# Mutational analysis of a minibinder against a marine Fe2OG dioxygenase domain-containing protein

Target sequence: MNPLKVITFPYIFTQEQVREINKEIRKNISEKEPLGLQATSTKVGNFFHIPCLPLTSLLHPWLKQCQAVNKKVFGYDIFWNFPVESFNYNVYDKSGEYDWHTDVTKNKVRDIKLTCLLNLSEETYGGGEFRAIGKPNENIKFTSGMGLIFNPLIAHKVTPVTKGERITLTYWGVGPSWR

Starting binder sequence: MEKFLSPKELRKELEKLIEKHAKISQKLGLLEDEEQVEYFKAGFRIAIEEAMKMSPEEQQKLLKALRQ

Structure prediction before any mutation:
Amino acid sequence: MNPLKVITFPYIFTQEQVREINKEIRKNISEKEPLGLQATSTKVGNFFHIPCLPLTSLLHPWLKQCQAVNKKVFGYDIFWNFPVESFNYNVYDKSGEYDWHTDVTKNKVRDIKLTCLLNLSEETYGGGEFRAIGKPNENIKFTSGMGLIFNPLIAHKVTPVTKGERITLTYWGVGPSWR
Amino acid sequence: MEKFLSPKELRKELEKLIEKHAKISQKLGLLEDEEQVEYFKAGFRIAIEEAMKMSPEEQQKLLKALRQ
């Protein structure tokens, strides 16, 4: 078991597929009141909770890769309850950022065990780089159509976006509490 | 649904949907073996208990989505 790894995928989706995925997600956002929406942080970016169920088939290649990496690298027990779960859709424009944080939870019945990202940016952007604790100055290549997986206990950040728009989708793999 | 379900009725309806969605997930190749199916069902039951805390409007939206 290797809980301190940050794993990237090769390009999973073409640019045309990325645009199609964003188009489908935006249909839900255009209603302004997505399920589970909290007040967004205007200092960090726009964040939306999007139900997984209607997108599961479209995002299947990414979800399968997340499962394969978990099986090979992490070995965590994950429920994979997509029908009752949500993705977090993150849109950063100029000056968007997310400072050092972890994705831990305080729920004693179940824990977030994987943080899985998909880069859905439609154009190149400046800044907006993923950094992880342990190698804070090292840029991890994570561009449009790529996936990125790590243990939620790993502190990470997104550097300020200096130009363009950075779009990502987050799935948190949840399983029985660590014991 | 014309009216919101009682908590007991809602739980019963959501539990009926566990097998349906386990099968859909298996068909998509997202549950590879019996152990994963059992984890899926356990997690789904936990999610049902969290759904009991939602507003009636949110519960209705969830139920409608799962029934499709």

The target was an Fe2OG dioxygenase domain-containing protein from a marine metagenome. Its site combined a helical stretch bearing His60, Lys64, Gln67 and Lys71 with a largely hydrophobic loop running from Asp77 to Val84.

The 68-residue binder met the helical stretch mainly through Gly29, Leu30 and Glu32, in the loop after its first helix. Its second helix laid Tyr39, Phe40, Phe44, Ile46 and Ala47 along the target loop, supported by His21 from its first helix and Leu66 from its third.

All structures and binding outcomes here were predictions, with no affinity measurements behind them. Each step was made from, and compared with, the working design, meaning the best design up to that point.

## H21Y+E32G+E50D

The H21Y+E32G+E50D variant ranked far lower than the starting design. Binder His21 had rested against target Leu53 and Pro83, and binder Glu32 had formed salt bridges with target Lys64 and Lys71, while binder Glu50 was peripheral. Glycine cannot supply that charge pairing, but the variant had no reliable placement, and the mutations could not be separated.

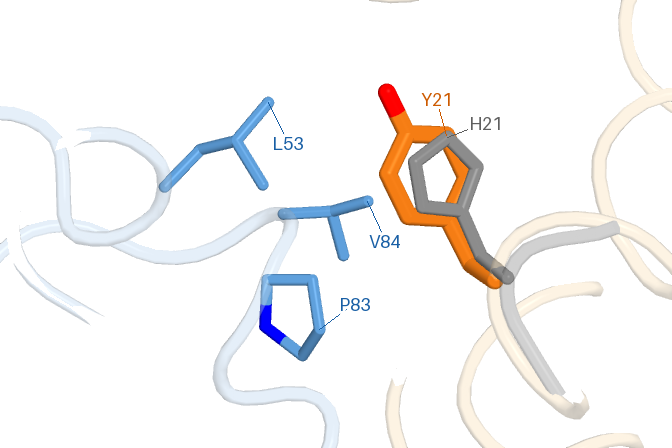
H21Y near target Leu53, Pro83 and Val84, with the old side chain gray, the new one orange and target residues blue. Only one of the repeated predictions is pictured each time, with dashes for its possible hydrogen bonds; only those that persist from model to model count as bonds in the text.

## Y39T+F40S+L66I

Y39T+F40S+L66I was computed to be strongly unfavorable. Binder Tyr39 had hydrogen-bonded to target Asp77, binder Phe40 had covered target Trp80, Asn81 and Pro83, and binder Leu66 had touched target Pro83 and Val84. No dependable complex emerged, plausibly because small polar side chains could not fill the space left by the aromatic rings.

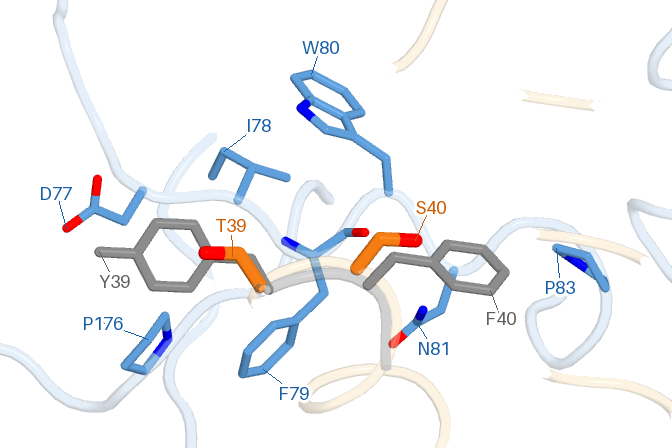
F40S and Y39T, overlaid on the earlier pose, near target Asp77, Trp80 and Pro83.

## A47F

A47F left the ranking essentially unchanged and was not retained. Like the alanine before it, binder Phe47 lay against target Val84, so the larger ring found no new partner.

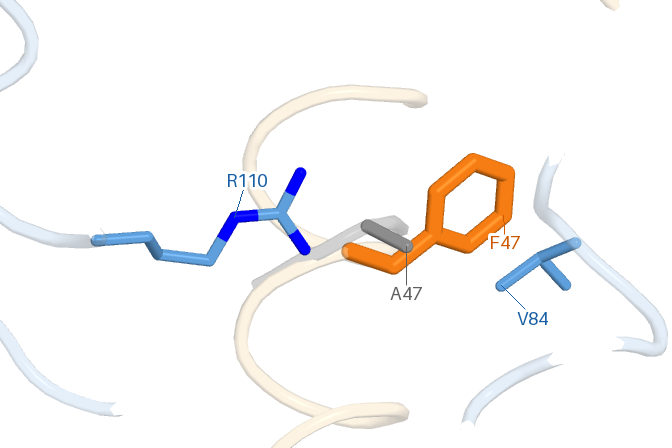
A47F beside target Val84 and Arg110.

## Y39M

With Y39M, computed binding stayed about level, and tyrosine was kept. Binder Met39 gave up the hydrogen bond to target Asp77 but still lay against that residue, and also reached target Phe79 and Pro176. The added nonpolar contact may have offset the lost polar one.

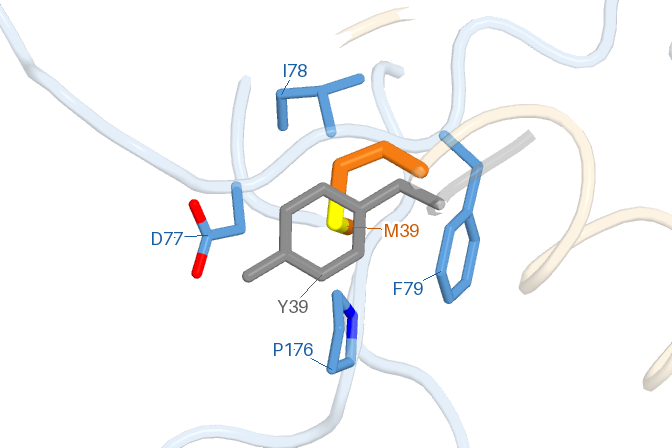
Y39M among target Asp77, Phe79 and Pro176.

## L30Y+E32F+E58D

Computed binding went down sharply with L30Y+E32F+E58D. Binder Leu30 had nestled among target His60, Lys64, Gln67 and Phe82. The binder now sat differently, with its Tyr30 near target Tyr76, Lys113 and Leu153, its Phe32 lacking the former salt bridges, and its Asp58 paired with target Lys157. The aromatic residues may have fitted the original site poorly.

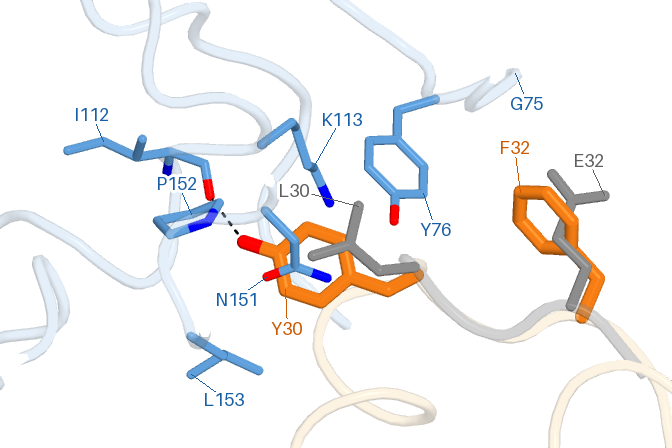
L30Y and E32F near target Tyr76, Lys113 and Leu153, with the old binder overlaid on the new pose.

## Y39L

Y39L was expected to enhance affinity and entered the working design. Binder Leu39 exchanged the hydrogen bond to target Asp77 for close contact with target Asp77, Phe79 and Pro176. Methionine had reached the same partners without benefit, so the contacts alone did not explain the gain. Leucine, being less flexible, may have paid less to settle on this surface.

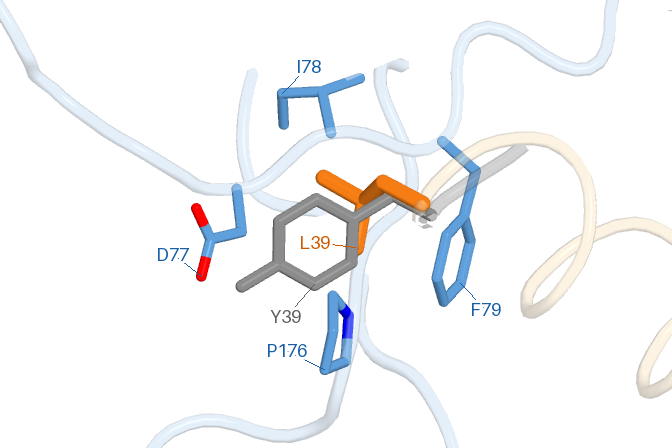
Y39L among target Asp77, Phe79 and Pro176.

## H21V+S25T+L30M

H21V+S25T+L30M ranked far below the new working design. Binder positions 21 and 25 moved from around target Pro83 to target Leu153, and binder Met30 lay against target Tyr76 and Lys113. Because the whole binder was repositioned, these contacts said little about any single mutation.

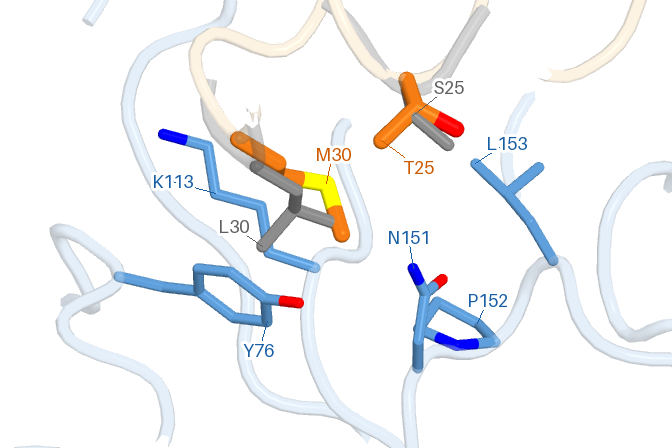
L30M and S25T near target Tyr76, Lys113 and Leu153, with the old binder overlaid on the new pose.

## E32R+F40W+L66A

A large reduction in affinity was predicted for E32R+F40W+L66A, which could not be placed with confidence. In the earlier arrangement, binder Arg32 would have faced the like charges of target Lys64 and Lys71. Binder Trp40 might also have crowded the target loop, while binder Ala66 would have offered little to target Pro83 and Val84.

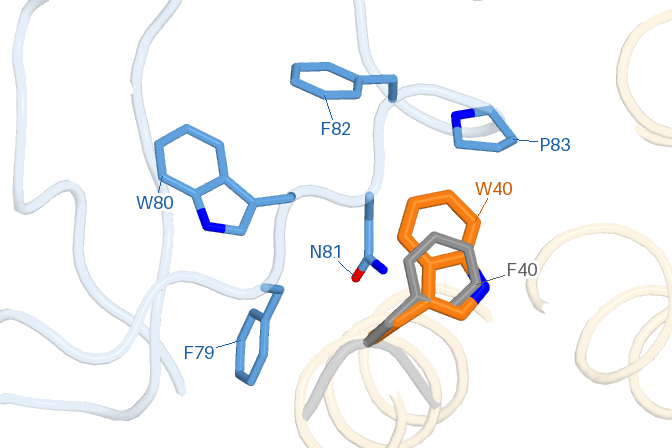
F40W, overlaid on the earlier pose, near target Trp80, Asn81 and Pro83.

## L30D+F40Y+F44L

L30D+F40Y+F44L was computed to be highly unfavorable, and its binding mode was uncertain. Binder Asp30 introduced a charge where leucine had met target Phe82, a probable burial penalty. However, the binder also lost Phe40 and Phe44, which had contacted target Asn81 and its neighbors, so the cause remained open.

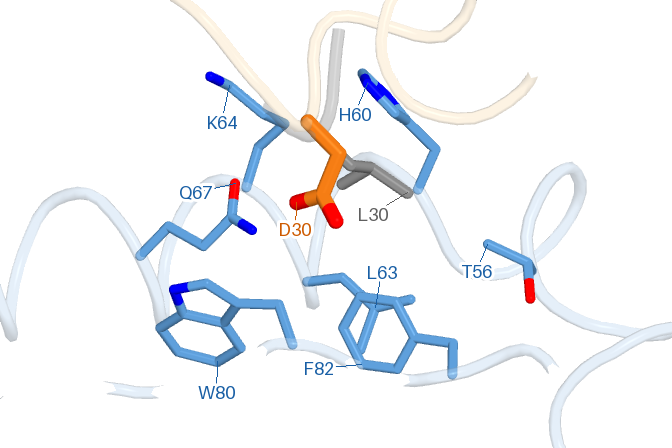
L30D, overlaid on the earlier pose, near target His60, Lys64 and Phe82.

## G29I+L39Y+F44L

The combination G29I+L39Y+F44L ranked much lower and gave no trustworthy structure. It reversed the beneficial leucine mutation, removed the binder's Phe44 ring from target Val84, and placed a branched side chain at binder position 29, whose backbone had bonded to target Lys64. Any of these could have contributed.

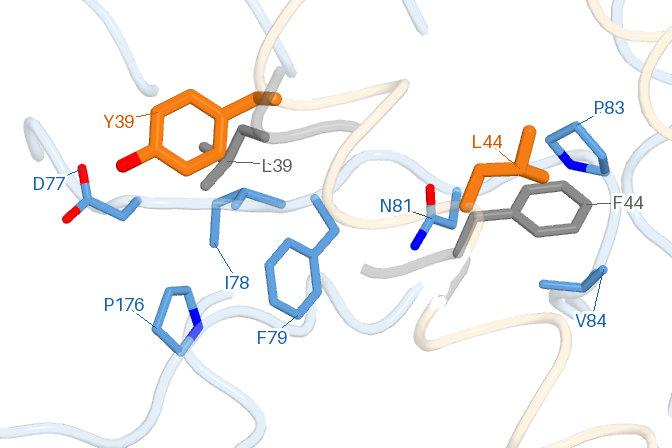
L39Y and F44L near target Asp77, Phe79, Asn81 and Val84.

## F40V

F40V alone sent computed binding steeply down. Binder Phe40 had spanned target Trp80, Asn81 and Pro83, and with valine no convincing complex was obtained. This isolated position 40 as important, probably because a short branched side chain could not replace the broad face of the ring.

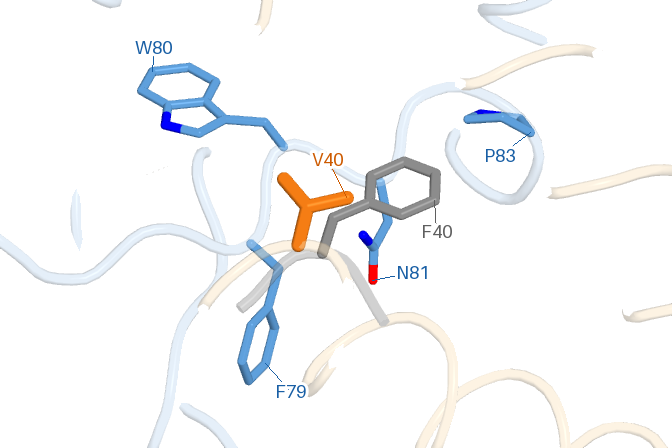
F40V beside target Trp80, Asn81 and Pro83.

## L30H

L30H was expected to reduce affinity greatly. Binder Leu30 had fitted between target His60, Lys64 and Phe82, with a backbone hydrogen bond to target Gln67, whereas the histidine variant had no well-defined placement. A flat, polar ring presumably suited this niche less than an aliphatic side chain.

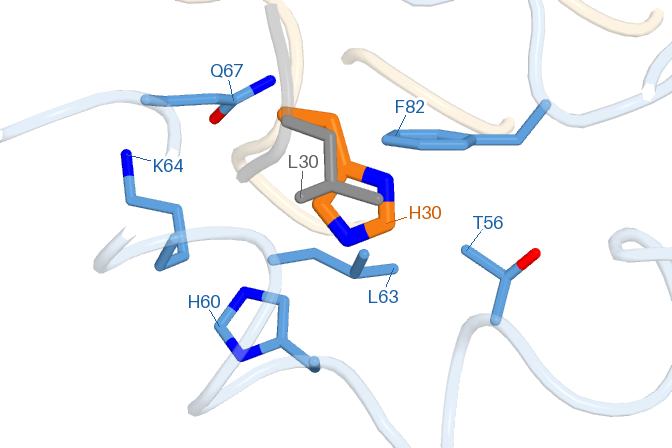
L30H, overlaid on the earlier pose, near target His60, Gln67 and Phe82.

## G29L

The single mutation G29L ranked far lower. The backbone hydrogen bond from binder position 29 to target Lys64 persisted, so the contacts did not account for the loss. Glycine may have allowed the binder loop a conformation that was strained with larger residues.

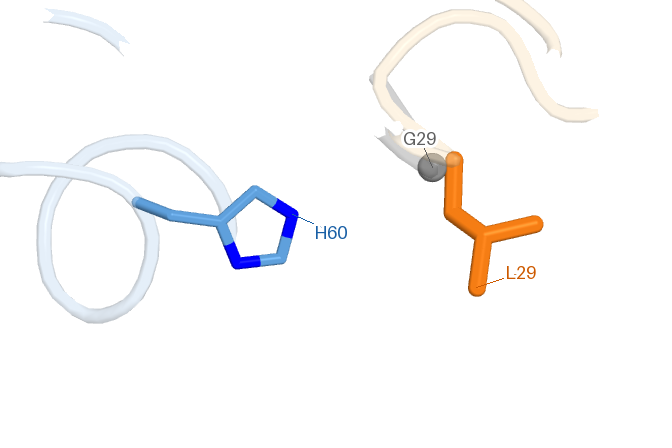
G29L beside target His60.

## F40E+F44M+A65I

F40E+F44M+A65I was computed to be unfavorable. In a shifted pose, binder Glu40 hydrogen-bonded to the backbone of target Trp80 and Asn81, and binder Ile65 reached target Pro51 and Pro54. Binder Met44 made no lasting contact, however, and backbone bonds to target His60 and Lys64 disappeared. The new interactions apparently failed to repay these losses.

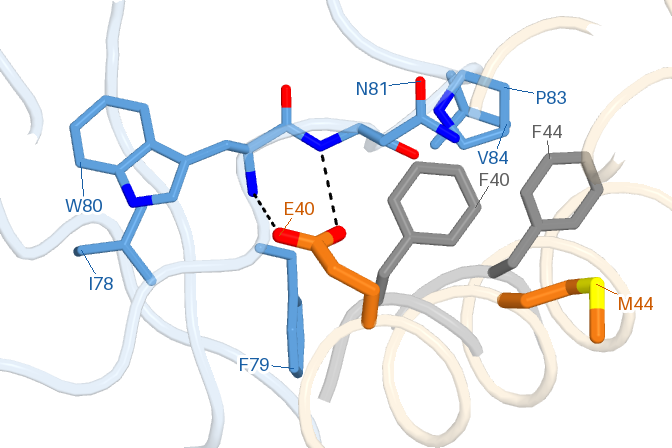
F40E and F44M near target Phe79, Trp80 and Asn81.

## H21I+A42Y+L66M

For H21I+A42Y+L66M, computed binding dropped substantially, and the binder's position was unresolved. Binder His21 and Leu66 had both leaned on target Pro83, while binder Ala42 had only grazed target Phe79. Disturbed packing around the proline and crowding by the new tyrosine were both possible causes.

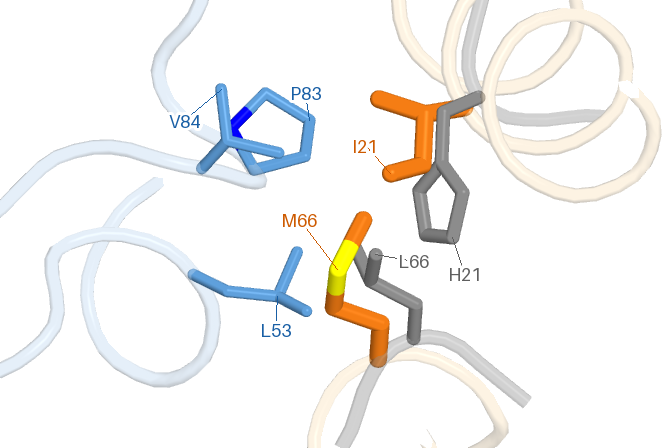
L66M and H21I, overlaid on the earlier pose, near target Leu53, Pro83 and Val84.

## L39V

L39V was predicted to reduce affinity severely. Binder Val39 kept contact with target Phe79 but lost target Asp77 and Pro176. Hydrophobicity thus seemed insufficient without the reach of a longer side chain.

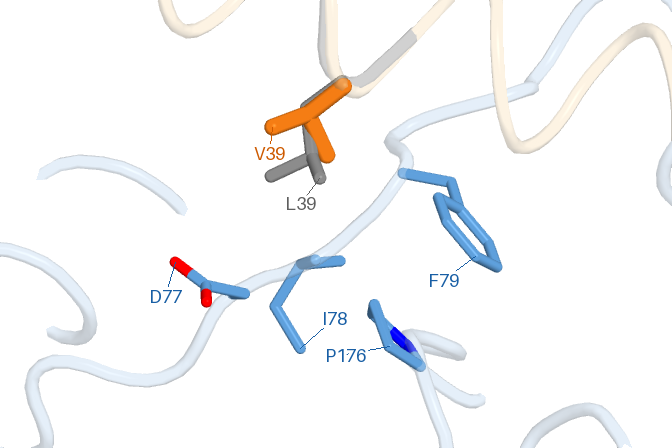
L39V among target Asp77, Phe79 and Pro176.

## E32R+L39F+E50K

E32R+L39F+E50K ranked lower. Binder Arg32 lost the salt bridges to target Lys64 and Lys71, binder Phe39 no longer met target Phe79, and binder Lys50 approached the like charge of target Arg110. Backbone bonds to target His60 and Lys64 also vanished. Positive charge probably suited these basic surroundings poorly, although its effect was not isolated.

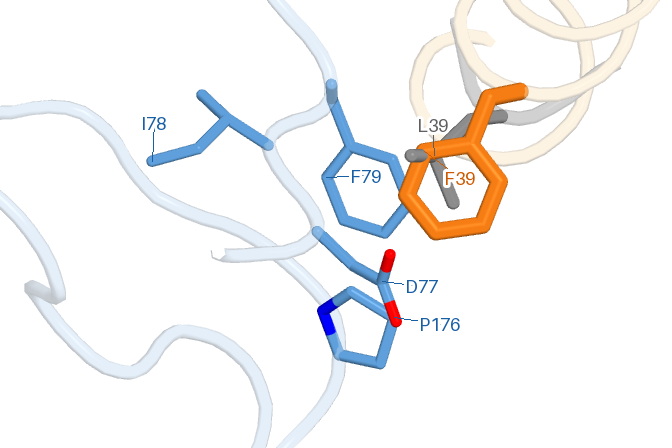
L39F among target Asp77, Phe79 and Pro176.

## S25D+Q36D+A47F

Computed binding went up with S25D+Q36D+A47F, and all three mutations were kept. Binder Asp36 formed a salt bridge with target Lys71, where glutamine had lacked a stable partner. Binder Asp25 only brushed the target, and binder Phe47 stayed against target Val84.

The binder loop also adjusted: its Leu31 took over the backbone bond to target Gln67, its Gly29 released target Lys64, and its Glu32 released target Lys71. The new salt bridge was a plausible source of the gain, since A47F had been neutral in the starting design, but no variant tested it alone.

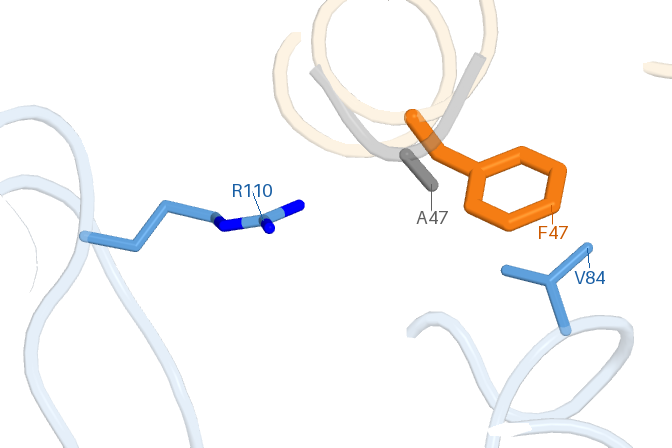
A47F beside target Val84 and Arg110.

## S25D+Q36D+Y39L+A47F and the preferences of the site

The best design overall carried S25D+Q36D+Y39L+A47F. It ranked far higher than the start, and its interface was predicted with confidence.

Final binder sequence: MEKFLSPKELRKELEKLIEKHAKIDQKLGLLEDEEDVELFKAGFRIFIEEAMKMSPEEQQKLLKALRQ

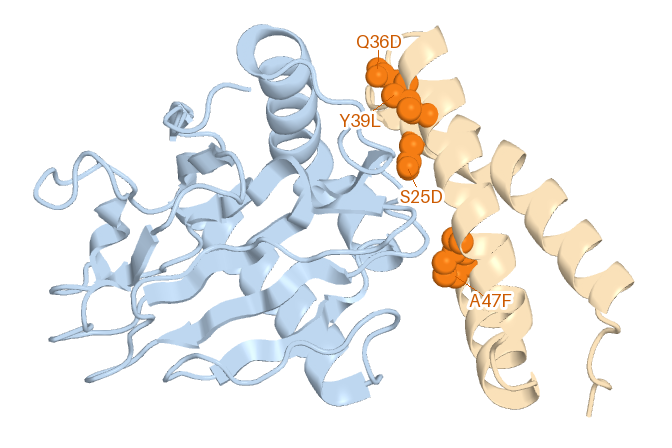
The final complex, with the target pale blue, the binder pale orange and the mutated side chains as orange spheres.

The predictions favored a hydrophobic center with an acidic edge. On the binder, this meant an aliphatic Leu30 against target His60, Lys64 and Phe82, an aromatic Phe40 across target Trp80, Asn81 and Pro83, and Leu39 against target Asp77 and Phe79. Binder His21, Phe44, Ile46, Phe47 and Leu66 completed the cover of the target loop, while binder Glu32, Asp33 and Asp36 paired with target Lys64 or Lys71.

The predictions argued most directly against valine at binder position 39 or 40, histidine at position 30 and a bulky replacement for Gly29. On the weaker evidence of combined mutations, they also disfavored positive charge facing the target's lysines and Arg110.